# Designing a minibinder against an archaeal metal-dependent regulator

A phenylalanine sits on a loop of the target, amid a tyrosine, a valine and several positively charged side chains. The target is a metal-dependent transcriptional regulator from Archaea, possibly just one domain of it, and the binder is a helical protein of 71 residues. All structures and changes in binding described here are computed, and none is measured.

Target sequence: MRRREEEYLEAMYILMKRKKVIRVKDLSKILKVKPPSVIGYLKKLAEKGLIHYEKYEYIFLTDKGLAVAERIYKRHMALKDFLSEILMLPNEVAERDACEMEHVLQDITLKRIVKLTEFIKKHSEKSPQFLGALKEHLIV

Starting binder: DTFFEVFLTMTDPAEQKEFINYNRGYLKWRKQVLAQKRASGTATQADEAEVAQLQRGLDQMEAEFARLQAQ

Folding the sequences together gives this model.
Amino acid sequence: MRRREEEYLEAMYILMKRKKVIRVKDLSKILKVKPPSVIGYLKKLAEKGLIHYEKYEYIFLTDKGLAVAERIYKRHMALKDFLSEILMLPNEVAERDACEMEHVLQDITLKRIVKLTEFIKKHSEKSPQFLGALKEHLIV
Amino acid sequence: DTFFEVFLTMTDPAEQKEFINYNRGYLKWRKQVLAQKRASGTATQADEAEVAQLQRGLDQMEAEFARLQAQ
């Protein structure tokens, strides 16, 4: 699966959640790509059955496109959770790194990060001072 | 959430109008898909129900928007 394709579909998913509509101008802003280039790539996504798009109209995710977009968004959220909750990174840093990592990690790597996050959270529920000790180690 | 439920969470008339237009475009697309399935003999009862439900939701949004604009 191409990283570029994933970036577009994730941006569309985010726009659906935040603004309820998917517009070329908003995609251009999020992706930092000029509108003519966005429109050119939308045609490729439509040909692959990932979106429905006609020139000068709105953009809609197909069932196939939505499944891909949702998968990538979930990878982002899982990485964000690990980076912010376990590594205790500032929100902006965690968000930026999650955006980069979600496209490049092998599925097994991501699965292990999720399991590690769950394990640490579960352990900290049984031993409340665990996260405090972890924070002291990571930051001090 | 249905499109009408999402519409009811909005308070800005410009956003409401844009959402209605977006849904009108969505319904147009789904009608095109249904027409293609009917022509190929593959349309199901679920396909028909989807379009009918989308039409009812759009009608509800348009009626509510008109009511709000009146006062």

At the start, the binder's second helix lays Tyr22, Tyr26 and Trp29 against that phenylalanine, target Phe60. Binder Val6, Met10 and Phe19 rest against target Lys20.

## Val6Ala and Phe19Tyr

What follows from pairing Val6Ala in the first helix with Phe19Tyr in the second?

Result: Predicted affinity holds steady. The smaller alanine and the hydroxyl-bearing ring both still lean on target Lys20, and the starting design is retained.

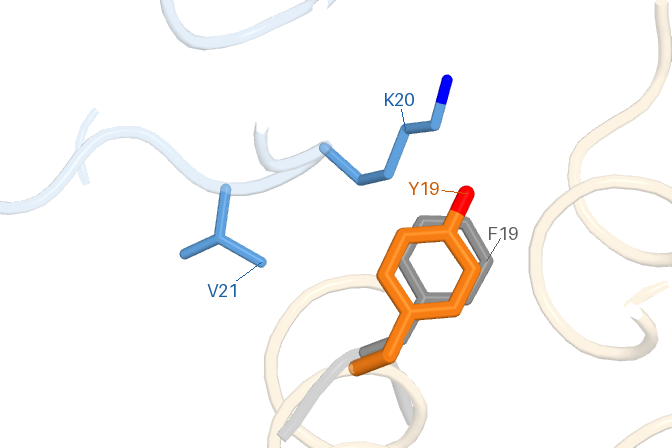
Phe19Tyr near target Lys20 and Val21, with the old side chain gray, the new one orange and target residues blue. Here and below, any dashes link polar atoms that lie close in one sampled model; the text follows the consensus of the predictions, so the two can differ.

## Phe19Asn

How does Phe19Asn, a swap to a small polar side chain, fare?

Result: There is little change in predicted affinity. Asn19 only grazes target Lys20 and Val21, while binder Glu18 now reaches Val21 and Tyr22 reaches Met16, perhaps compensating.

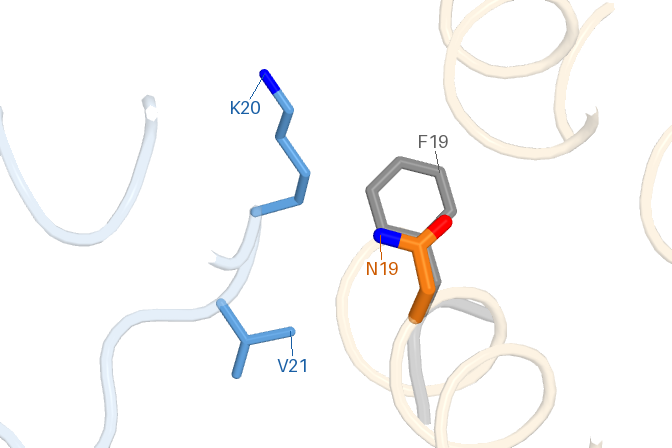
Phe19Asn beside target Lys20 and Val21.

## Phe19Tyr and Tyr22His

What happens when Phe19Tyr accompanies Tyr22His?

Result: Predicted affinity stays level. His22 keeps contact with target Val21, Tyr58 and Phe60 but loses the hydrogen bond to the Ile59 backbone. Tyr19 gains one to the backbone of target Lys19, which may offset the loss.

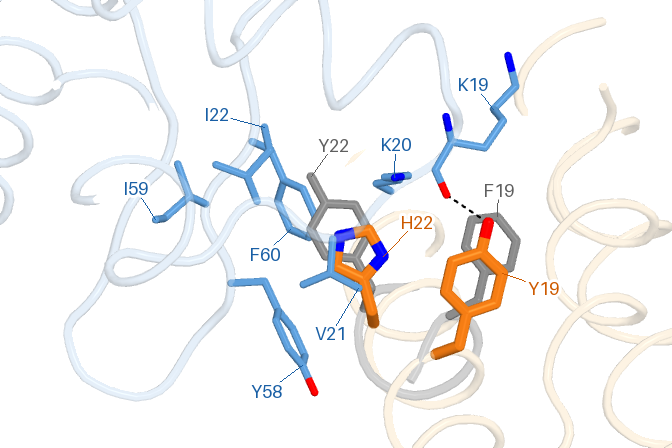
Tyr22His and Phe19Tyr with target Lys19, Val21, Tyr58, Ile59 and Phe60.

## Tyr22Glu and Tyr26Phe

What do Tyr22Glu and Tyr26Phe do together?

Result: Predicted affinity falls sharply, and the binder can no longer be placed reliably. Both tyrosines lay against target Phe60. Trading a ring for a carboxylate on this greasy surface seems the likelier cause, though the substitutions are not separated.

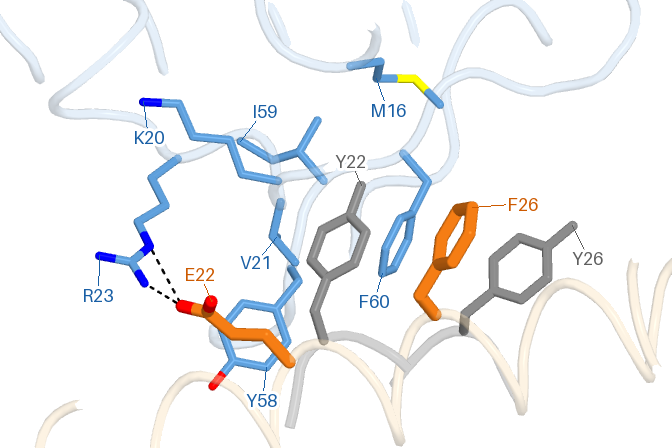
Tyr22Glu and Tyr26Phe near target Val21, Tyr58, Ile59 and Phe60.

## Gln32Tyr

What is the effect of Gln32Tyr, farther along the second helix?

Result: It leaves predicted affinity about the same. Gln32 only brushed target His52 and Glu54, and the tyrosine finds no lasting partner.

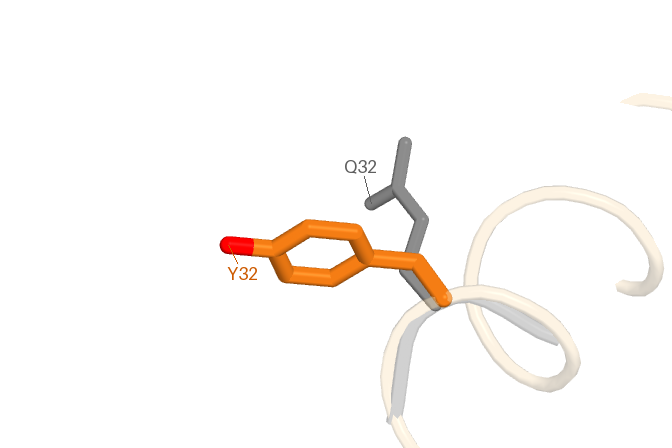
Gln32Tyr, with the old binder laid onto the new pose and no target residue close enough to draw.

## Glu18Ser and Gln32Phe

How does the binder respond to Glu18Ser with Gln32Phe?

Result: Predicted affinity hardly moves. Serine gives up the salt bridge from Glu18 to target Arg23, and Phe32 has no stable contact. That charge pair appears dispensable, and the starting design remains the best design so far.

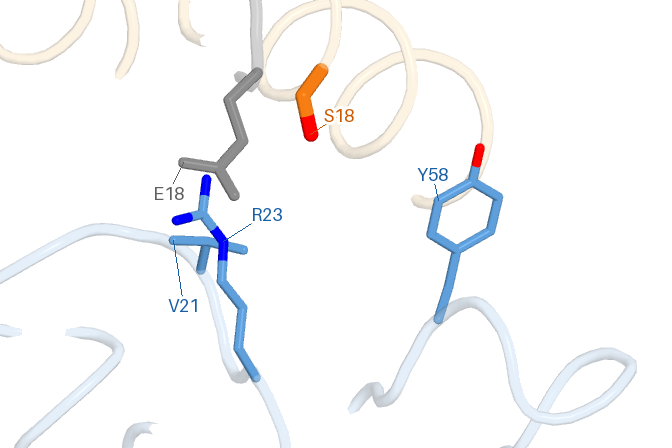
Glu18Ser near target Val21, Arg23 and Tyr58.

## Gly25Ala and Trp29Phe

What comes of Gly25Ala and Trp29Phe, a helical turn apart?

Result: Predicted affinity rises, and this becomes the best design so far. Glycine scarcely met target Phe60, whereas the methyl of Ala25 nestles against both Tyr58 and Phe60. Phe29 keeps tryptophan's contacts with target His52, Phe60 and Thr62, without the hydrogen bond to His52. Elsewhere, binder Asp1 and Phe3 engage target Lys20 as Met10 lets go.

Alanine may fill a small gap and steady the helix, but neither substitution can be credited alone. Both are carried forward.

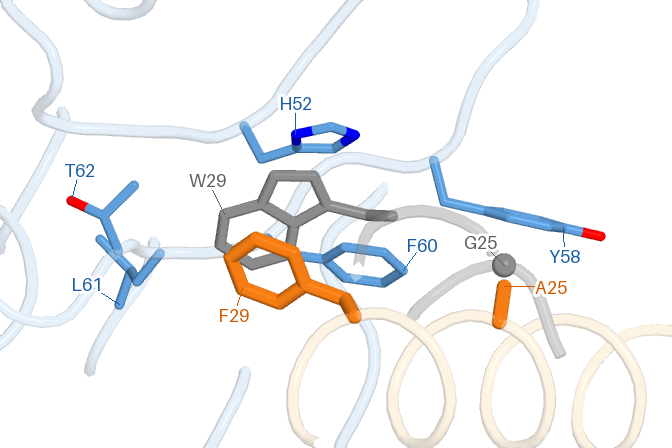
Trp29Phe and Gly25Ala with target His52, Tyr58, Phe60 and Thr62.

## Phe19Ala

On this new background, what does Phe19Ala do?

Result: No real shift in predicted affinity follows. Alanine largely withdraws from target Lys20 and Val21, while binder Tyr22 picks up Met16 and Lys20. As with asparagine, a ring here seems optional.

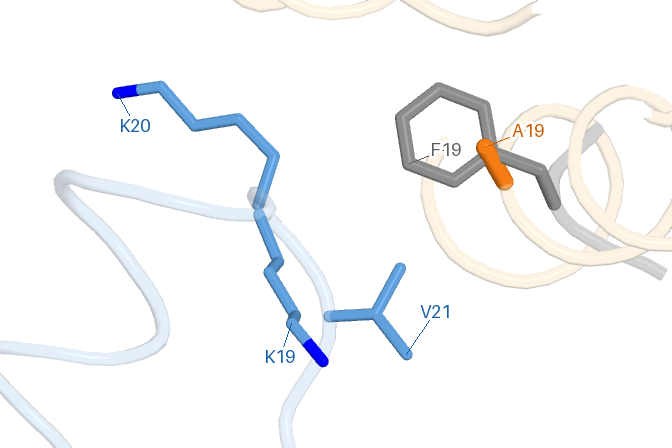
Phe19Ala near target Lys19, Lys20 and Val21.

## Phe29Tyr

What does the added hydroxyl of Phe29Tyr bring?

Result: Predicted affinity is essentially unchanged. The ring still covers target His52 and Phe60 but leaves Thr62, and binder Ala25 loses touch with Phe60. Phe29 stays.

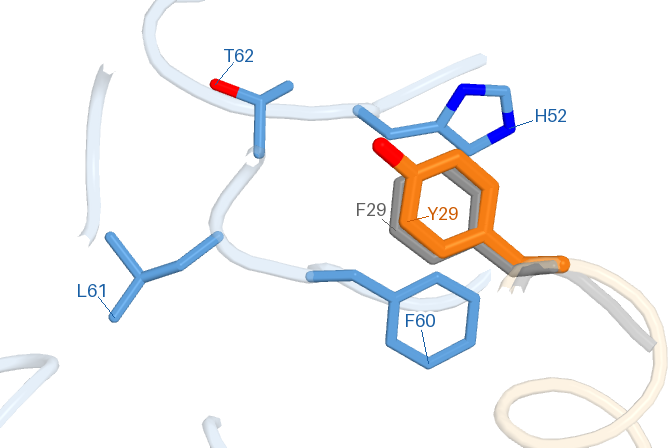
Phe29Tyr beside target His52, Phe60 and Thr62.

## Val6Glu

How does Val6Glu fare next to the target's lysines?

Result: The variant matches the best design so far in predicted affinity. Glutamate lies against target Lys19 and Lys20 as valine did, with no salt bridge appearing despite the opposite charges.

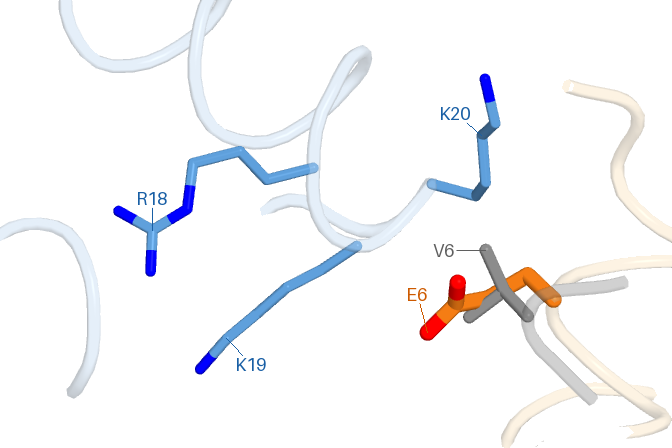
Val6Glu near target Arg18, Lys19 and Lys20.

## Val33Tyr

What happens with Val33Tyr at the edge of the interface?

Result: Predicted affinity falls. Valine only skimmed target Asp63, and tyrosine presses against it. A bulky ring may crowd the carboxylate or shield it from water, so extra contact need not help.

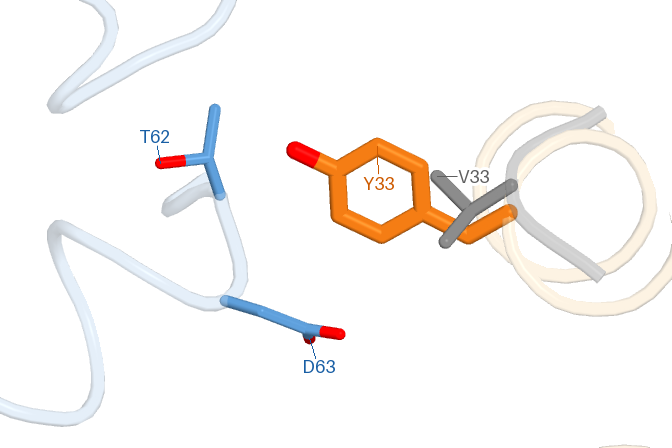
Val33Tyr beside target Thr62 and Asp63.

## Glu18Lys and Tyr22Phe

What is the outcome of combining Glu18Lys with Tyr22Phe?

Result: Predicted affinity falls steeply, and the binder shifts on the target. Lys18 forms a salt bridge with target Glu57, where glutamate had only brushed Tyr58. Phe22 retains Tyr58 and Phe60 but loses Val21 and, lacking a hydroxyl, the hydrogen bonds to the Ile22 and Ile59 backbone of the target. The missing hydroxyl, the reversed charge or both could be responsible.

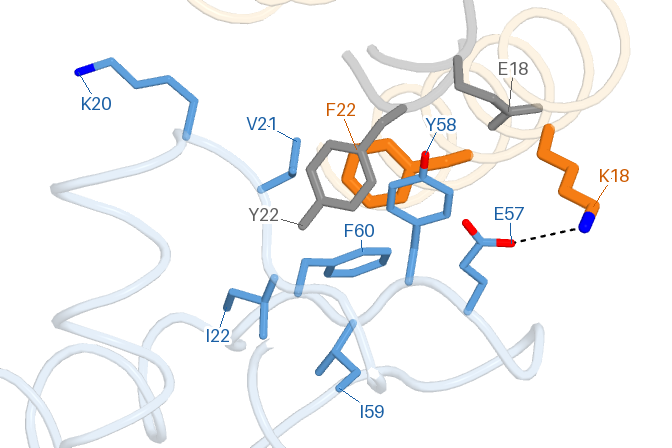
Tyr22Phe and Glu18Lys with target Val21, Ile22, Glu57, Tyr58, Ile59 and Phe60.

## Phe19Trp and Tyr22Ile

How do Phe19Trp and Tyr22Ile perform as a pair?

Result: Together they make predicted affinity fall. Trp19 trades target Val21 for Lys19. Ile22 still meets Val21 and Tyr58 but misses Phe60 and the backbone hydrogen bonds. Position 19 has been tolerant, which points toward position 22 without proving it.

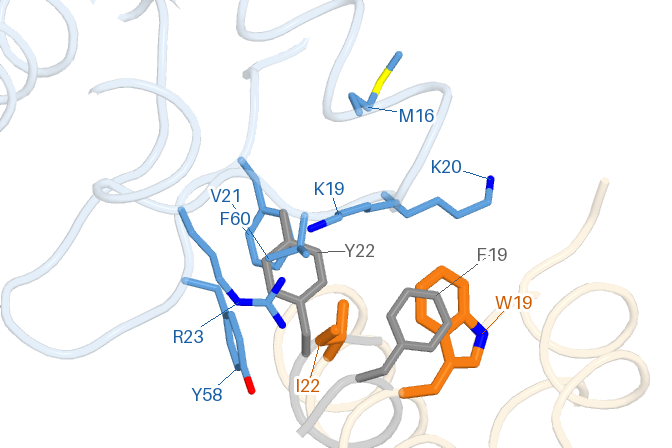
Tyr22Ile and Phe19Trp near target Lys19, Lys20, Val21, Tyr58 and Phe60.

## Tyr22Arg

What does Tyr22Arg do on its own?

Result: The fall in predicted affinity is large. Arginine reaches target Val21, Tyr58 and Phe60, but the backbone hydrogen bonds vanish, and binder Asp1 and Phe3 release target Lys20. A flexible, charged chain is probably a poor stand-in for a neutral ring here, especially with target Lys20 and Arg23 nearby.

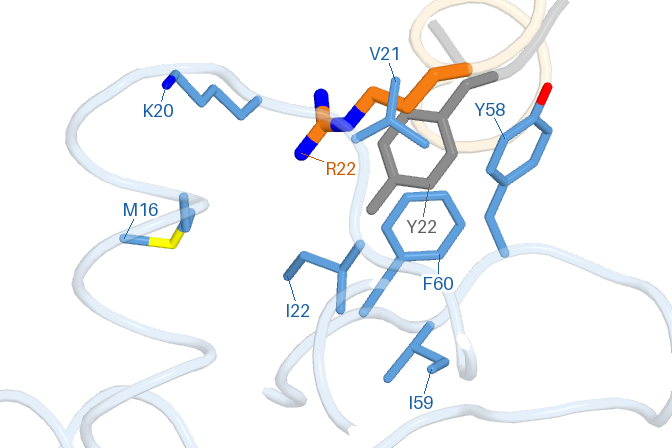
Tyr22Arg with target Lys20, Val21, Ile22, Tyr58, Ile59 and Phe60.

## Tyr26His

What follows from the smaller ring of Tyr26His?

Result: Predicted affinity rises, so His26 joins the best design so far. Histidine rests on target Phe60 just as tyrosine did. The only new feature is binder Asp47 approaching target Asp63, a like-charge pairing, so the contacts do not explain the gain.

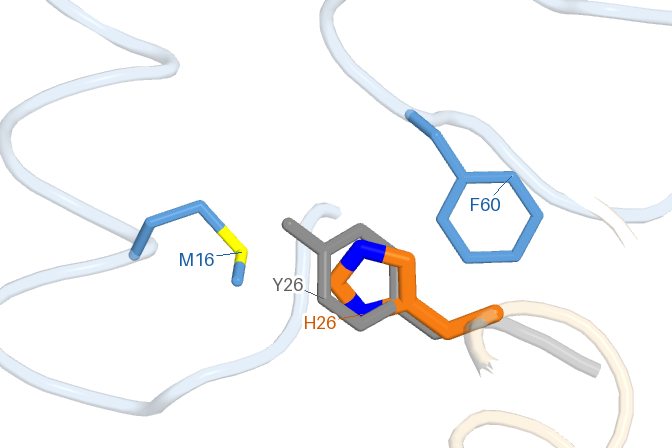
Tyr26His near target Met16 and Phe60.

## Phe3Tyr and Tyr22Trp

What happens when Phe3Tyr is paired with Tyr22Trp?

Result: Predicted affinity falls. Tyr3 moves from target Met16 and Lys20 to Lys19. Trp22 keeps Val21, Tyr58 and Phe60 but drops the backbone hydrogen bonds, and binder Asp1, Val6 and Phe19 all leave Lys20. Either substitution could contribute, and neither is kept.

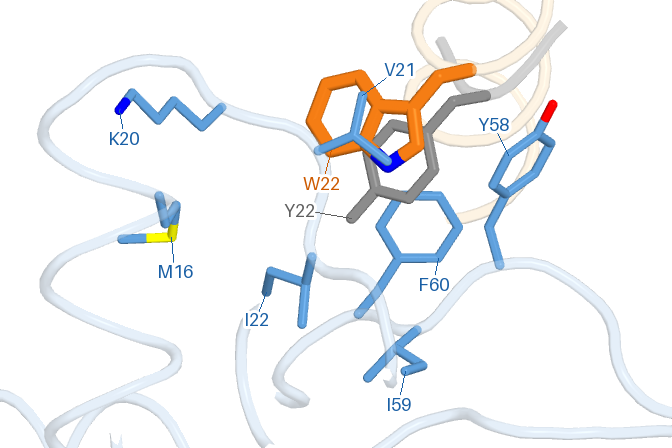
Tyr22Trp with target Met16, Val21, Ile22, Tyr58, Ile59 and Phe60.

## The final design

The best design overall carries Gly25Ala, Tyr26His and Trp29Phe. Its predicted affinity is far above that of the start, and its interface is modelled with confidence.

Final binder: DTFFEVFLTMTDPAEQKEFINYNRAHLKFRKQVLAQKRASGTATQADEAEVAQLQRGLDQMEAEFARLQAQ

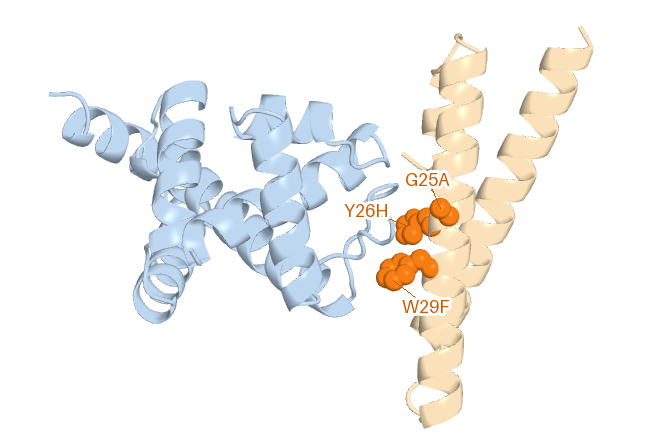
The final complex, with the target pale blue, the binder pale orange and side chains that differ from the start as orange spheres.

## What this target wants from a binder

The predictions favor a helix that gathers positions 22, 25, 26 and 29 around target Phe60. Tyrosine is preferred at 22, where it lies against target Val21, Tyr58 and Phe60 and hydrogen bonds to the loop backbone. Only histidine, alongside Phe19Tyr, replaces it without predicted loss. Alanine at 25 and phenylalanine at 29 are favored as a pair, with tyrosine about as good at 29. Histidine is favored over tyrosine at 26.

Around this core, binder Asp1, Phe3, Val6 and Phe19 meet target Lys20, though positions 6 and 19 accept varied side chains. Binder Arg30 and Lys37 form salt bridges with target Asp63, but their value is untested.

The predictions argue against charge at position 22, most directly arginine, and against a bulky tyrosine at 33. Aromatic rings at 32 and a negative charge at 6 bring no predicted benefit.